The target is a glycosyltransferase family 2 protein from Flavobacteriaceae.

Target sequence: MYFSLIIPVYNRPDEIRELLESLTETDYKLPFEVVIVEDGSSNTCRDVTDSFRLRLNISYYFKENSGPGDSRNFGMQNARGDYFLIFDSDCIIPKNYLSLHFV

Starting nanobody, numbered sequentially along the chain: QVQLVESGGGLVQAGGSLRLSCAASGSIQIFYAIGWYRQAPGKQRDFLAVIKLGGITDYADSVKGRFTISRDNAKNTAYLQMNSLKVEDTAVYYCAAGSENEYGKEYWGQGTQVTVSS

The predicted pose of the binder on its target:
């Protein structure tokens, strides 16, 4: 069982930093992928995501702005996981969230 | 504990090339990602390149086309080939890795100095 966490973002590197930090504290012990889809931002989260590349398995994509629905679809089309979880960029993920849903 | 040791740093003229090595004291196949970072005096540590266990690579925009990351599992070594070096590439270069057994934990080398003279 391999999850891809799909996270669209638009102009909120601050929100992505907090979300990624919360994921580094997960108690889930199996591999998972974090797919960041930048929706044509002028203020991108690329530098933030680069700072987490050793702590999380991140795939970062930049696309032309077309809205969150299209960004979610783009993320799922490029994800490698068997299962997808969709999060808004402003989410904070509790450390037991993944383990409670997928033990 | 697995240790990472960088080598291959030194002084080089602008336009030149260097190959950095990152030797692990154990198998590098335990790492889902091995990367290279650098830090110039008074600046933040910058991401340069990462190679994932499956061979997928990614690069910072500032080094795309000039730097190439690779790994040799048999030698437990990762490499950074640096071409077309510029004075602004002068920094301490760090090898670093992440293990899929402990998300959030980073393994870091001590660093190797690269100095590019004009």
């Amino acid at each position: 069982m391999y999850f891809s966490l799909i996270i669209p973002v638009y102009n909120r590197p601050d929100e992505i930093r907090e979300l990624l930090e919360s994921l580094t504290e997960t108690d889930y012990k199996l591999p998972f992928e974090v797919v960041i889809v930048e929706d044509g931002s002028s203020n991108t989260c690329r530098d933030v995501t680069d700072s987490f590349r050793l702590r999380l398995n991140i795939s970062y994509y930049f696309k032309e702005n077309s809205g969150p629905g299209d960004s979610r679809n783009f993320g799922m089309q490029n994800a490698r996981g068997d299962y997808f979880l969709i999060f808004d960029s402003d989410c904070i993920i509790p450390k037991n969230y993944l383990s409670l849903h997928f033990v | 504990q697995v240790q990472l040791v960088e080598s291959g740093g030194g002084l080089v003229q602008a336009g030149g090339s260097l190959r950095l090595s990152c030797a692990a004291s154990g198998s590098i196949q335990i790492f889902y990602a091995i990367g290279w970072y650098r830090q110039a005096p008074g600046k933040q540590r910058d991401f340069l390149a990462v190679i994932k266990l499956g061979g997928i690579t990614d690069y910072a925009d500032s080094v795309k086309g000039r730097f190439t990351i690779s790994r040799d599992n048999a030698k437990n070594t990762a490499y950074l080939q640096m071409n077309s070096l510029k004075v602004e590439d002068t920094a301490v270069y760090y090898c670093a890795a992440g293990s899929e057994n402990e998300y959030g934990k980073e393994y870091w080398g001590q660093g190797t100095q690269v100095t590019v003279s004009s």

All structures and binding effects here are computed rather than measured, and they may be mistaken.

A33S+D58N+G98I+Y103L outperforms the starting design in silico and becomes the current lead. The start has no reliable binding pose, whereas this mutant settles around target L54. In CDR1, S33 rests against L54 and hydrogen-bonds to its backbone, and in CDR2, N58 bonds to the backbone of target I58. In CDR3, I98 lies against target L54 and R55, while L103 makes no consistent contact. Polar groups for exposed backbone and a hydrophobic partner for the leucine make chemical sense, although no single mutation can take the credit.

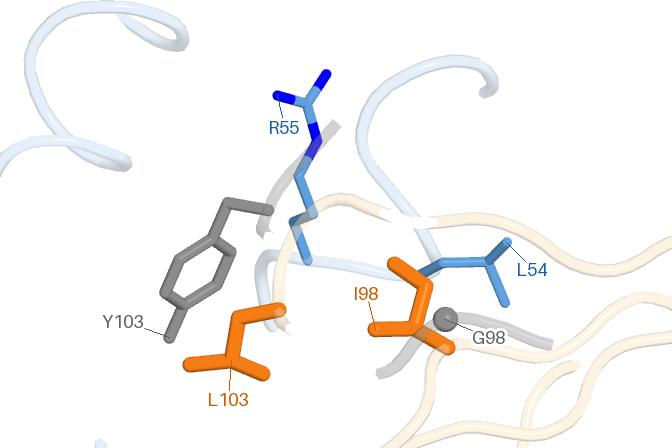
Binder mutations Y103L and G98I, with old side chains in gray, new ones in orange, and target L54 and R55 in blue. Here and below, any dashes link polar atoms that lie close in one sampled model; a bond that most other predictions lack is treated as absent in the text.

K52I+A96M is strongly disfavored by the calculation and leaves no dependable pose. In the current lead, K52 in CDR2 hydrogen-bonds to the backbone of target R53 and L56, which an isoleucine side chain cannot do. A96 in CDR3 just reaches target L54, and methionine may be too long for that space. Either change could account for the loss.

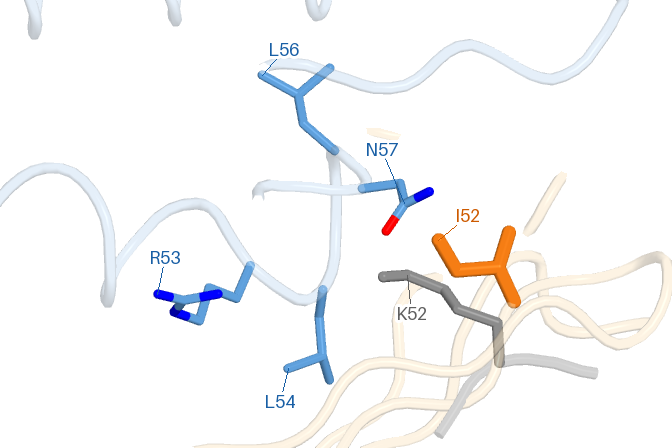
Binder mutation K52I with target R53, L54, L56 and N57.

With Y32F+S33D, both in CDR1, predicted binding is much weaker. Binder Y32 only brushes target L54, while S33 both touches that leucine and bonds to its backbone. The mutant has no well-defined placement. A negative charge beside a hydrophobic side chain seems the likelier problem, but removal of the tyrosine hydroxyl is not tested separately.

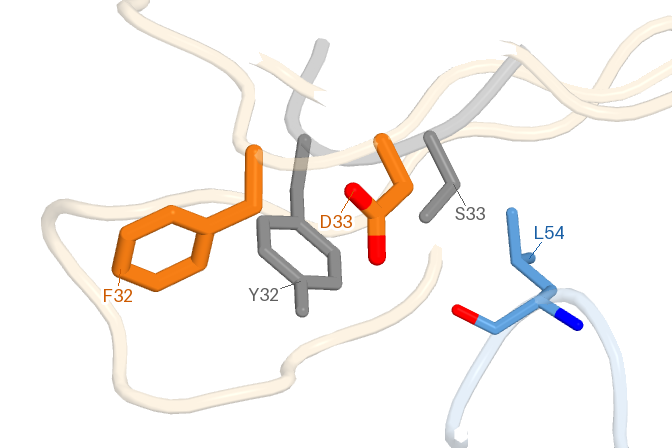
Binder mutations S33D and Y32F with target L54.

S33I+E106L underperforms the current lead in silico by a wide margin. Binder S33 and the CDR3 residue E106 both lie against target L54, so making them hydrophobic might seem attractive, yet the nanobody no longer docks convincingly. Isoleucine gives up the serine hydroxyl and adds branched bulk, which may cost more than extra nonpolar surface can repay.

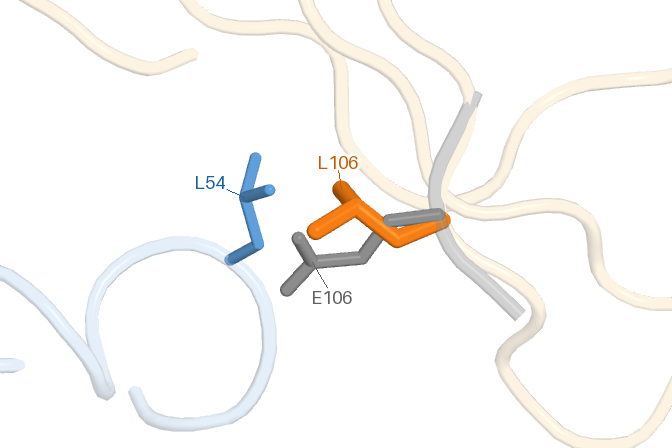
Binder mutation E106L with target L54.

G35N+I56T is predicted to bind far more weakly. Both original contacts are light: G35 in CDR1 grazes target L54, and I56 in CDR2 grazes target Y2 and N57. Even so, the mutant's pose is uncertain. Glycine may matter for the room it leaves beside the leucine, though the smaller, more polar threonine could also contribute.

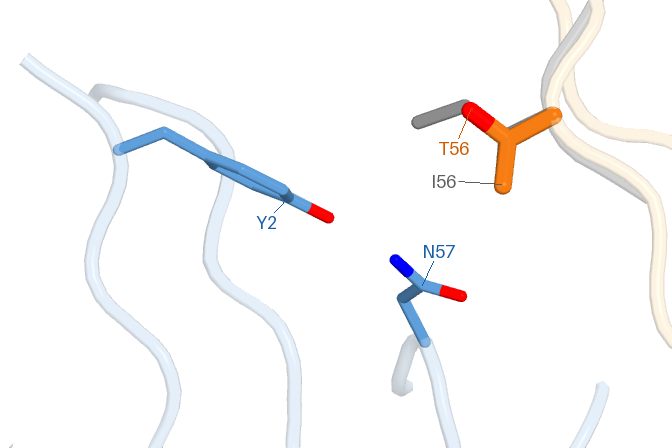
Binder mutation I56T with target Y2 and N57.

G104D, in CDR3, is predicted to be helpful and is carried forward. The glycine has no regular partner, whereas the aspartate lightly touches target R55, and the backbone of binder L103 gains a hydrogen bond to the same arginine. The negative charge may draw the loop toward R55, or replacing glycine may steady it.

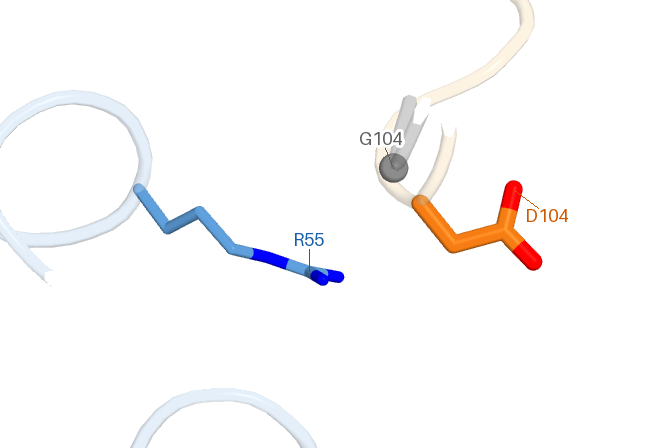
Binder mutation G104D with target R55.

L53P, in CDR2, is predicted to be very harmful. Binder L53 has no consistent target contact, so lost packing does not explain why the mutant lacks a reliable pose. In this sequence, proline may constrain the loop in a way that misplaces the neighboring binder K52.

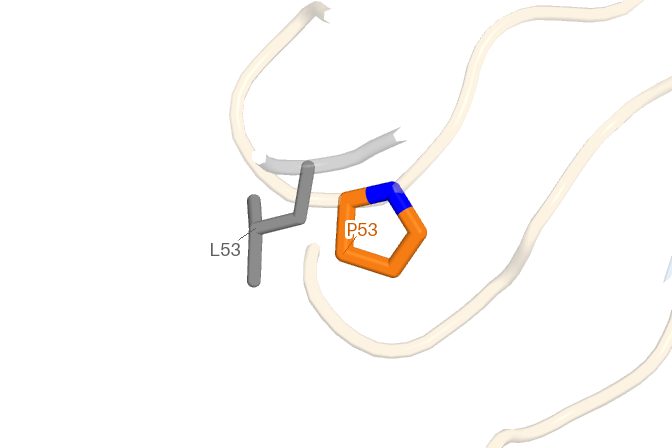
Binder mutation L53P, with no target residue near enough to show.

The calculation heavily disfavors S33P+N58T+L103F+E106R. All four binder positions take part in the current lead's interface: S33 bonds to the backbone of target L54, N58 to that of target I58, the L103 backbone bonds to target R55, and E106 rests on L54. No credible pose remains. Proline removes the serine hydroxyl and arginine brings positive charge toward target R55, but the effects cannot be separated.

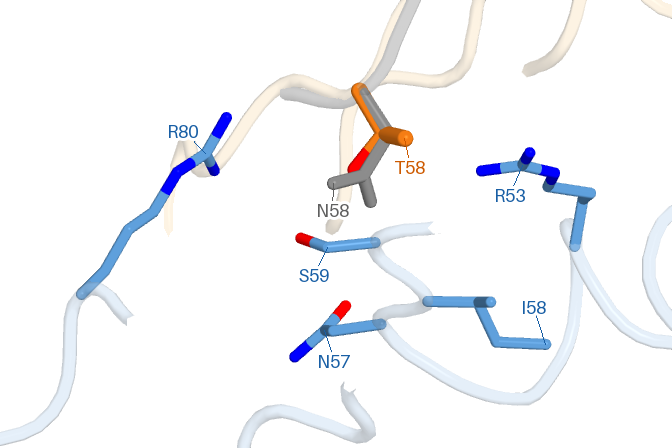
Binder mutation N58T with target R53, N57, I58, S59 and R80.

For G35Y+K52Y+T57D+A96W, predicted binding is far weaker. Binder G35 and A96 sit at the edge of target L54, K52 bonds to target N57 and the backbone of R53 and L56, and T57 in CDR2 bonds through its own backbone to target R80. The mutant cannot be placed with confidence. Three new aromatic rings probably overcrowd this surface, especially where they replace glycine and alanine.

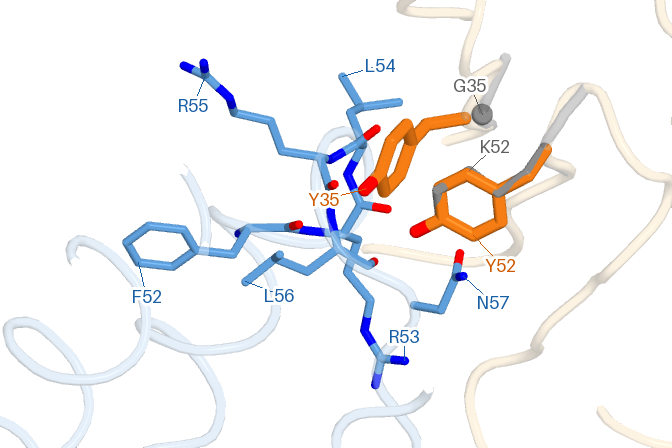
Binder mutations K52Y and G35Y with the target stretch from F52 to N57.

K52N+S99L is predicted to bind more tightly and becomes the current lead. Binder N52 gives up the lysine's hydrogen bonds and only skims target R53, L56 and N57. Position 99 in CDR3 has no stable contact before or after. The gains appear elsewhere in CDR2, where V50 now packs against target R53 and N58 adds a hydrogen bond to target N57. A shorter residue at 52 may let its neighbors settle closer, though S99L could also act through loop shape.

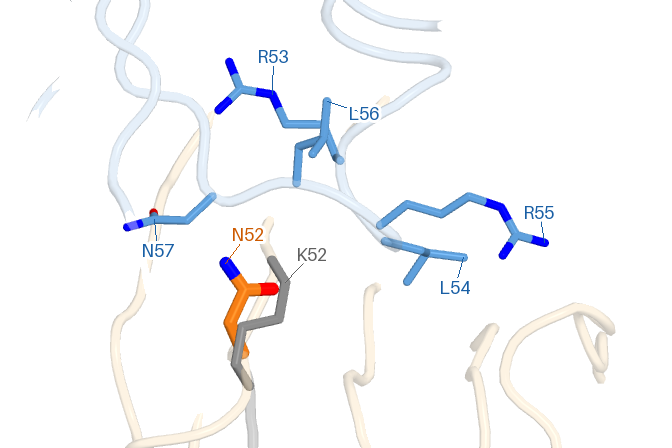
Binder mutation K52N with target R53, L54, R55, L56 and N57.

S33Y badly underperforms in silico. The serine's packing and hydrogen bond at target L54 give way to a complex with no settled arrangement. Because this mutation comes alone, it shows that binder position 33 is sensitive in its own right. Tyrosine keeps a hydroxyl but holds it at the end of a large ring, which suggests that short reach matters here.

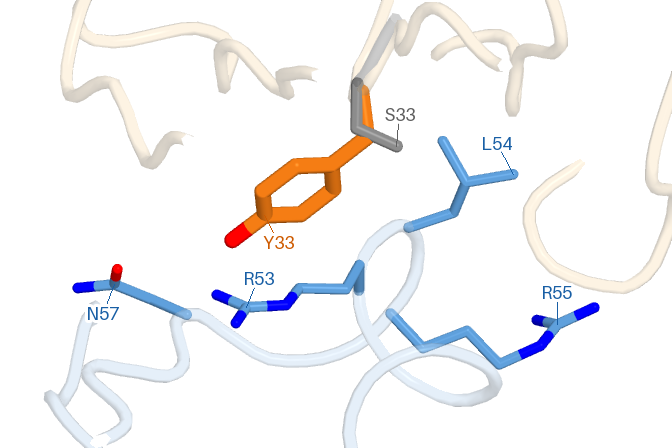
Binder mutation S33Y with target R53, L54, R55 and N57.

V50L+K105V is sharply disfavored by the calculation. In the current lead, V50 fits against target R53 and K105 in CDR3 has a glancing contact with target R55. The mutant finds no convincing pose. Leucine is a chemically mild replacement, but its extra length may spoil a close fit, and valine could separately alter the CDR3 loop.

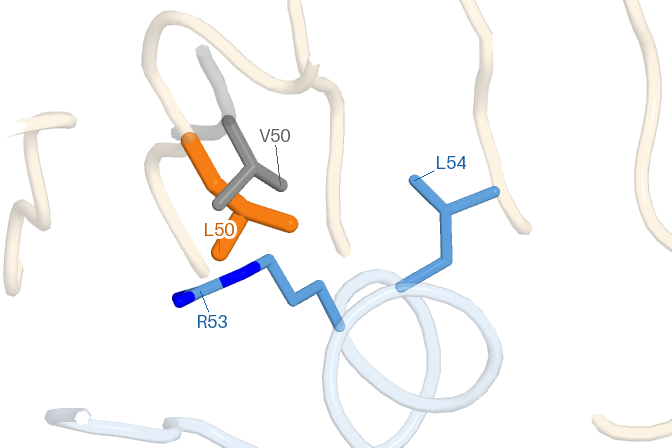
Binder mutation V50L with target R53 and L54.

Y32D+I34W+N52S+K105W is predicted to bind much more weakly. The replaced binder residues all make faint contacts: Y32 with target L54 and R55, I34 in CDR1 with L54, N52 with R53, L56 and N57, and K105 with R55. These alone do not explain why the pose becomes unreliable. Two tryptophans may be hard to accommodate, particularly at 34, which usually points into a nanobody's core.

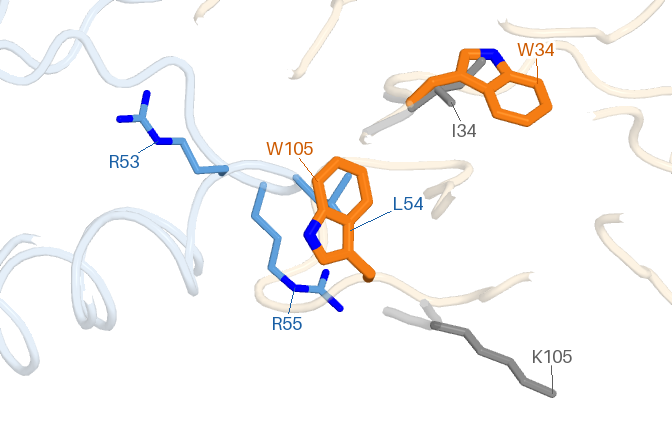
Binder mutations K105W and I34W with target R53, L54 and R55.

Y32N+I34M underperforms the current lead in silico. Binder M34 keeps the light touch that isoleucine has on target L54, but N32 loses the tyrosine's marginal contacts with target L54 and R55. This hints that the aromatic ring is useful at the rim of the interface, although the pair does not isolate it.

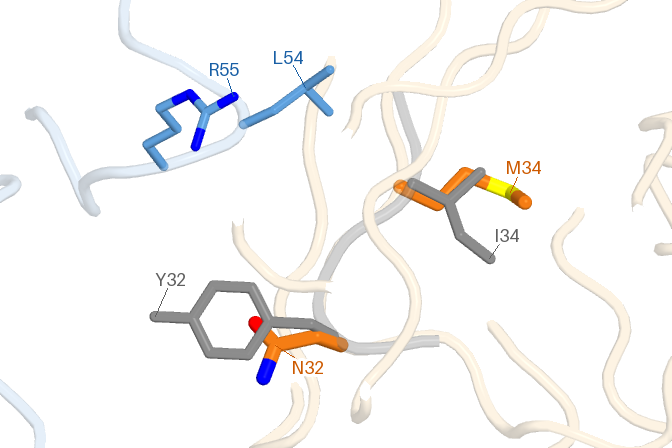
Binder mutations Y32N and I34M with target L54 and R55.

L53P+E100P is favored by the calculation, and both prolines join the current lead. Neither position, in CDR2 and CDR3 respectively, holds a target contact before or after. Binder N52 gains a hydrogen bond to the backbone of target R53 and packs against target N57. Meanwhile, target R55 loses its bond to the binder's L103 backbone and a salt bridge with binder E106. L53P alone is predicted to be very harmful in the earlier K52 background, so context matters. Proline may suit an adjacent asparagine better than a lysine, but S99L and E100P are also new since then.

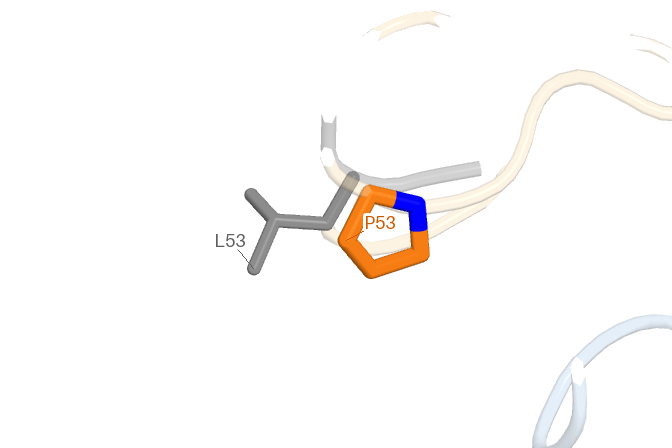
Binder mutation L53P, with no target residue within drawing range.

A97V, in CDR3, makes predicted binding weaker. The alanine is just in touch with target L54, whereas valine has no persistent contact, and binder V50 also loses its packing against target R53. Since the larger residue yields less contact, it probably shifts the surrounding structure.

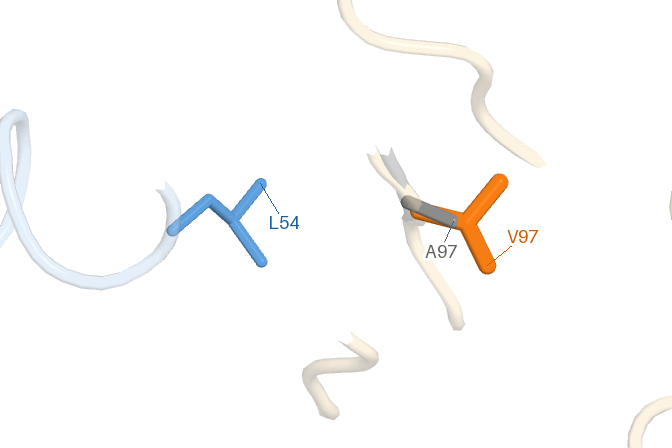
Binder mutation A97V with target L54.

With I34M+G55D, predicted binding is stronger, and the pair is kept. Binder position 34 still only grazes target L54, and position 55 in CDR2 has no lasting contact as either glycine or aspartate. Binder V50, however, now packs against L54 too, suggesting a subtle change in seating. I34M also appears in a disfavored pair with Y32N, so the gain cannot be assigned to methionine alone.

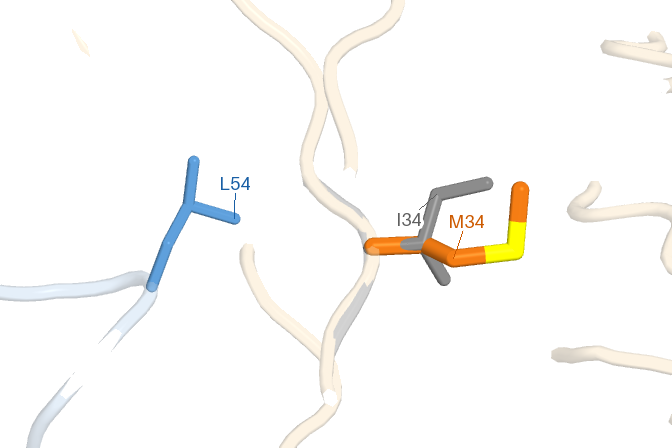
Binder mutation I34M with target L54.

G35T+I98P is predicted to be severely harmful. In the current lead, G35 borders target L54 and I98 presses against target L54 and R55, while the mutant has no trustworthy pose. Threonine may fill space that the leucine needs, and proline both replaces a packing side chain and restricts the CDR3 backbone.

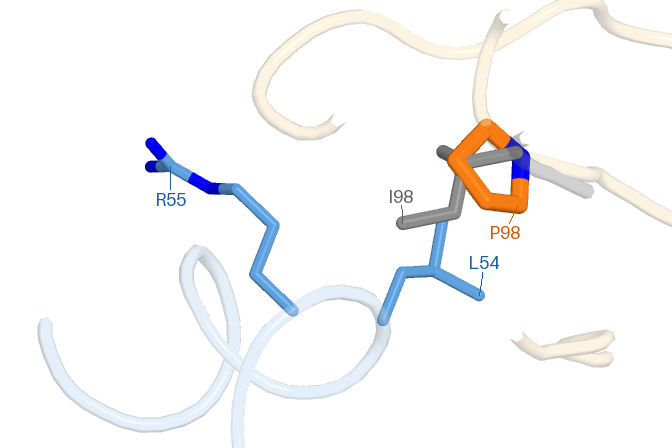
Binder mutation I98P with target L54 and R55.

I98D greatly underperforms in silico. The isoleucine's packing against target L54 and R55 dwindles to a faint touch. Aspartate might be expected to pair with the arginine, but no salt bridge appears. This binder position seems to need nonpolar bulk against the leucine and the arginine's hydrocarbon stem.

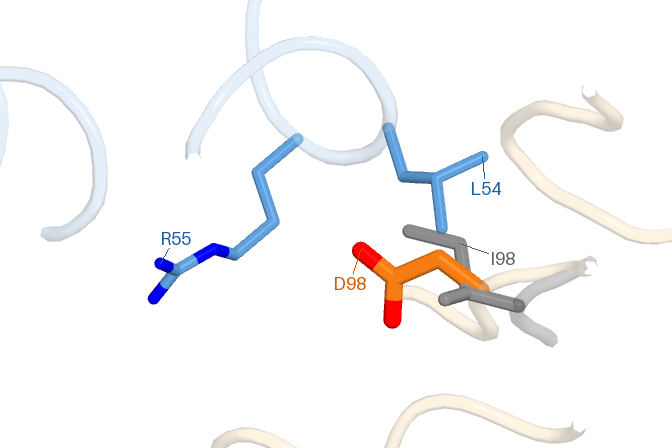
Binder mutation I98D with target L54 and R55.

The best design overall is the lead established by I34M+G55D. It carries A33S+I34M+K52N+L53P+G55D+D58N+G98I+S99L+E100P+Y103L+G104D, far outperforms the start in silico, and has a confidently modelled interface.

Final sequence: QVQLVESGGGLVQAGGSLRLSCAASGSIQIFYSMGWYRQAPGKQRDFLAVINPGDITNYADSVKGRFTISRDNAKNTAYLQMNSLKVEDTAVYYCAAILPNELDKEYWGQGTQVTVSS

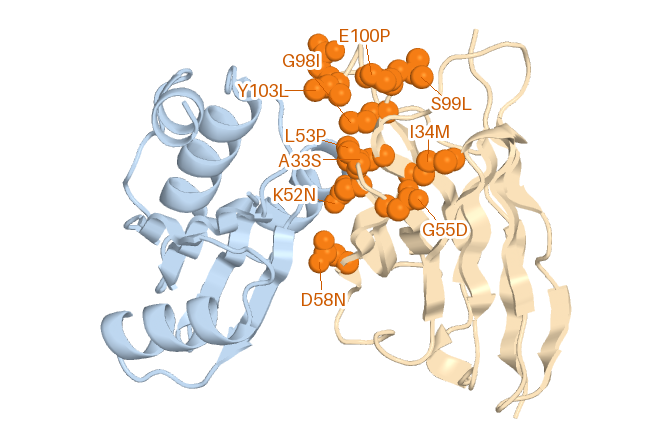
The final complex, with the target in pale blue, the binder in pale orange and side chains that differ from the start as orange spheres.

The predictions favor a binder that surrounds target L54, near the end of a helix, and hydrogen-bonds to the backbone there and in the following strand. Binder S33, V50, I98 and E106 form the surface around that leucine. Single mutations give the clearest support for a small hydrogen-bonding residue at 33 and a hydrophobic one at 98, which also covers target R55. A compact valine appears to suit position 50, where it meets target R53 as well. Glutamate is the supported choice at 106, though it is replaced only in combinations.

Along CDR2, the predictions favor short, neutral polar side chains. Binder N52 bonds to the backbone of target R53, while N58 bonds to target N57, R80 and the backbone of I58, and the T57 backbone also engages R80. Two framework residues, neither varied, extend the interface: aromatic F47 lies against target D50 and R53, and acidic D61 forms a salt bridge with target R46. Aspartate is also favored at binder position 104, near target R55.

The calculation disfavors a large ring at binder position 33, aspartate at 98 and the added bulk of valine at 97. Every mutant that enlarges binder G35 or A96, or replaces Y32, also fares worse, although each carries other mutations. Loop positions without direct contacts can improve predicted binding, but their effects can depend on the rest of the sequence, so P53 is supported only in the company of N52, L99 and P100.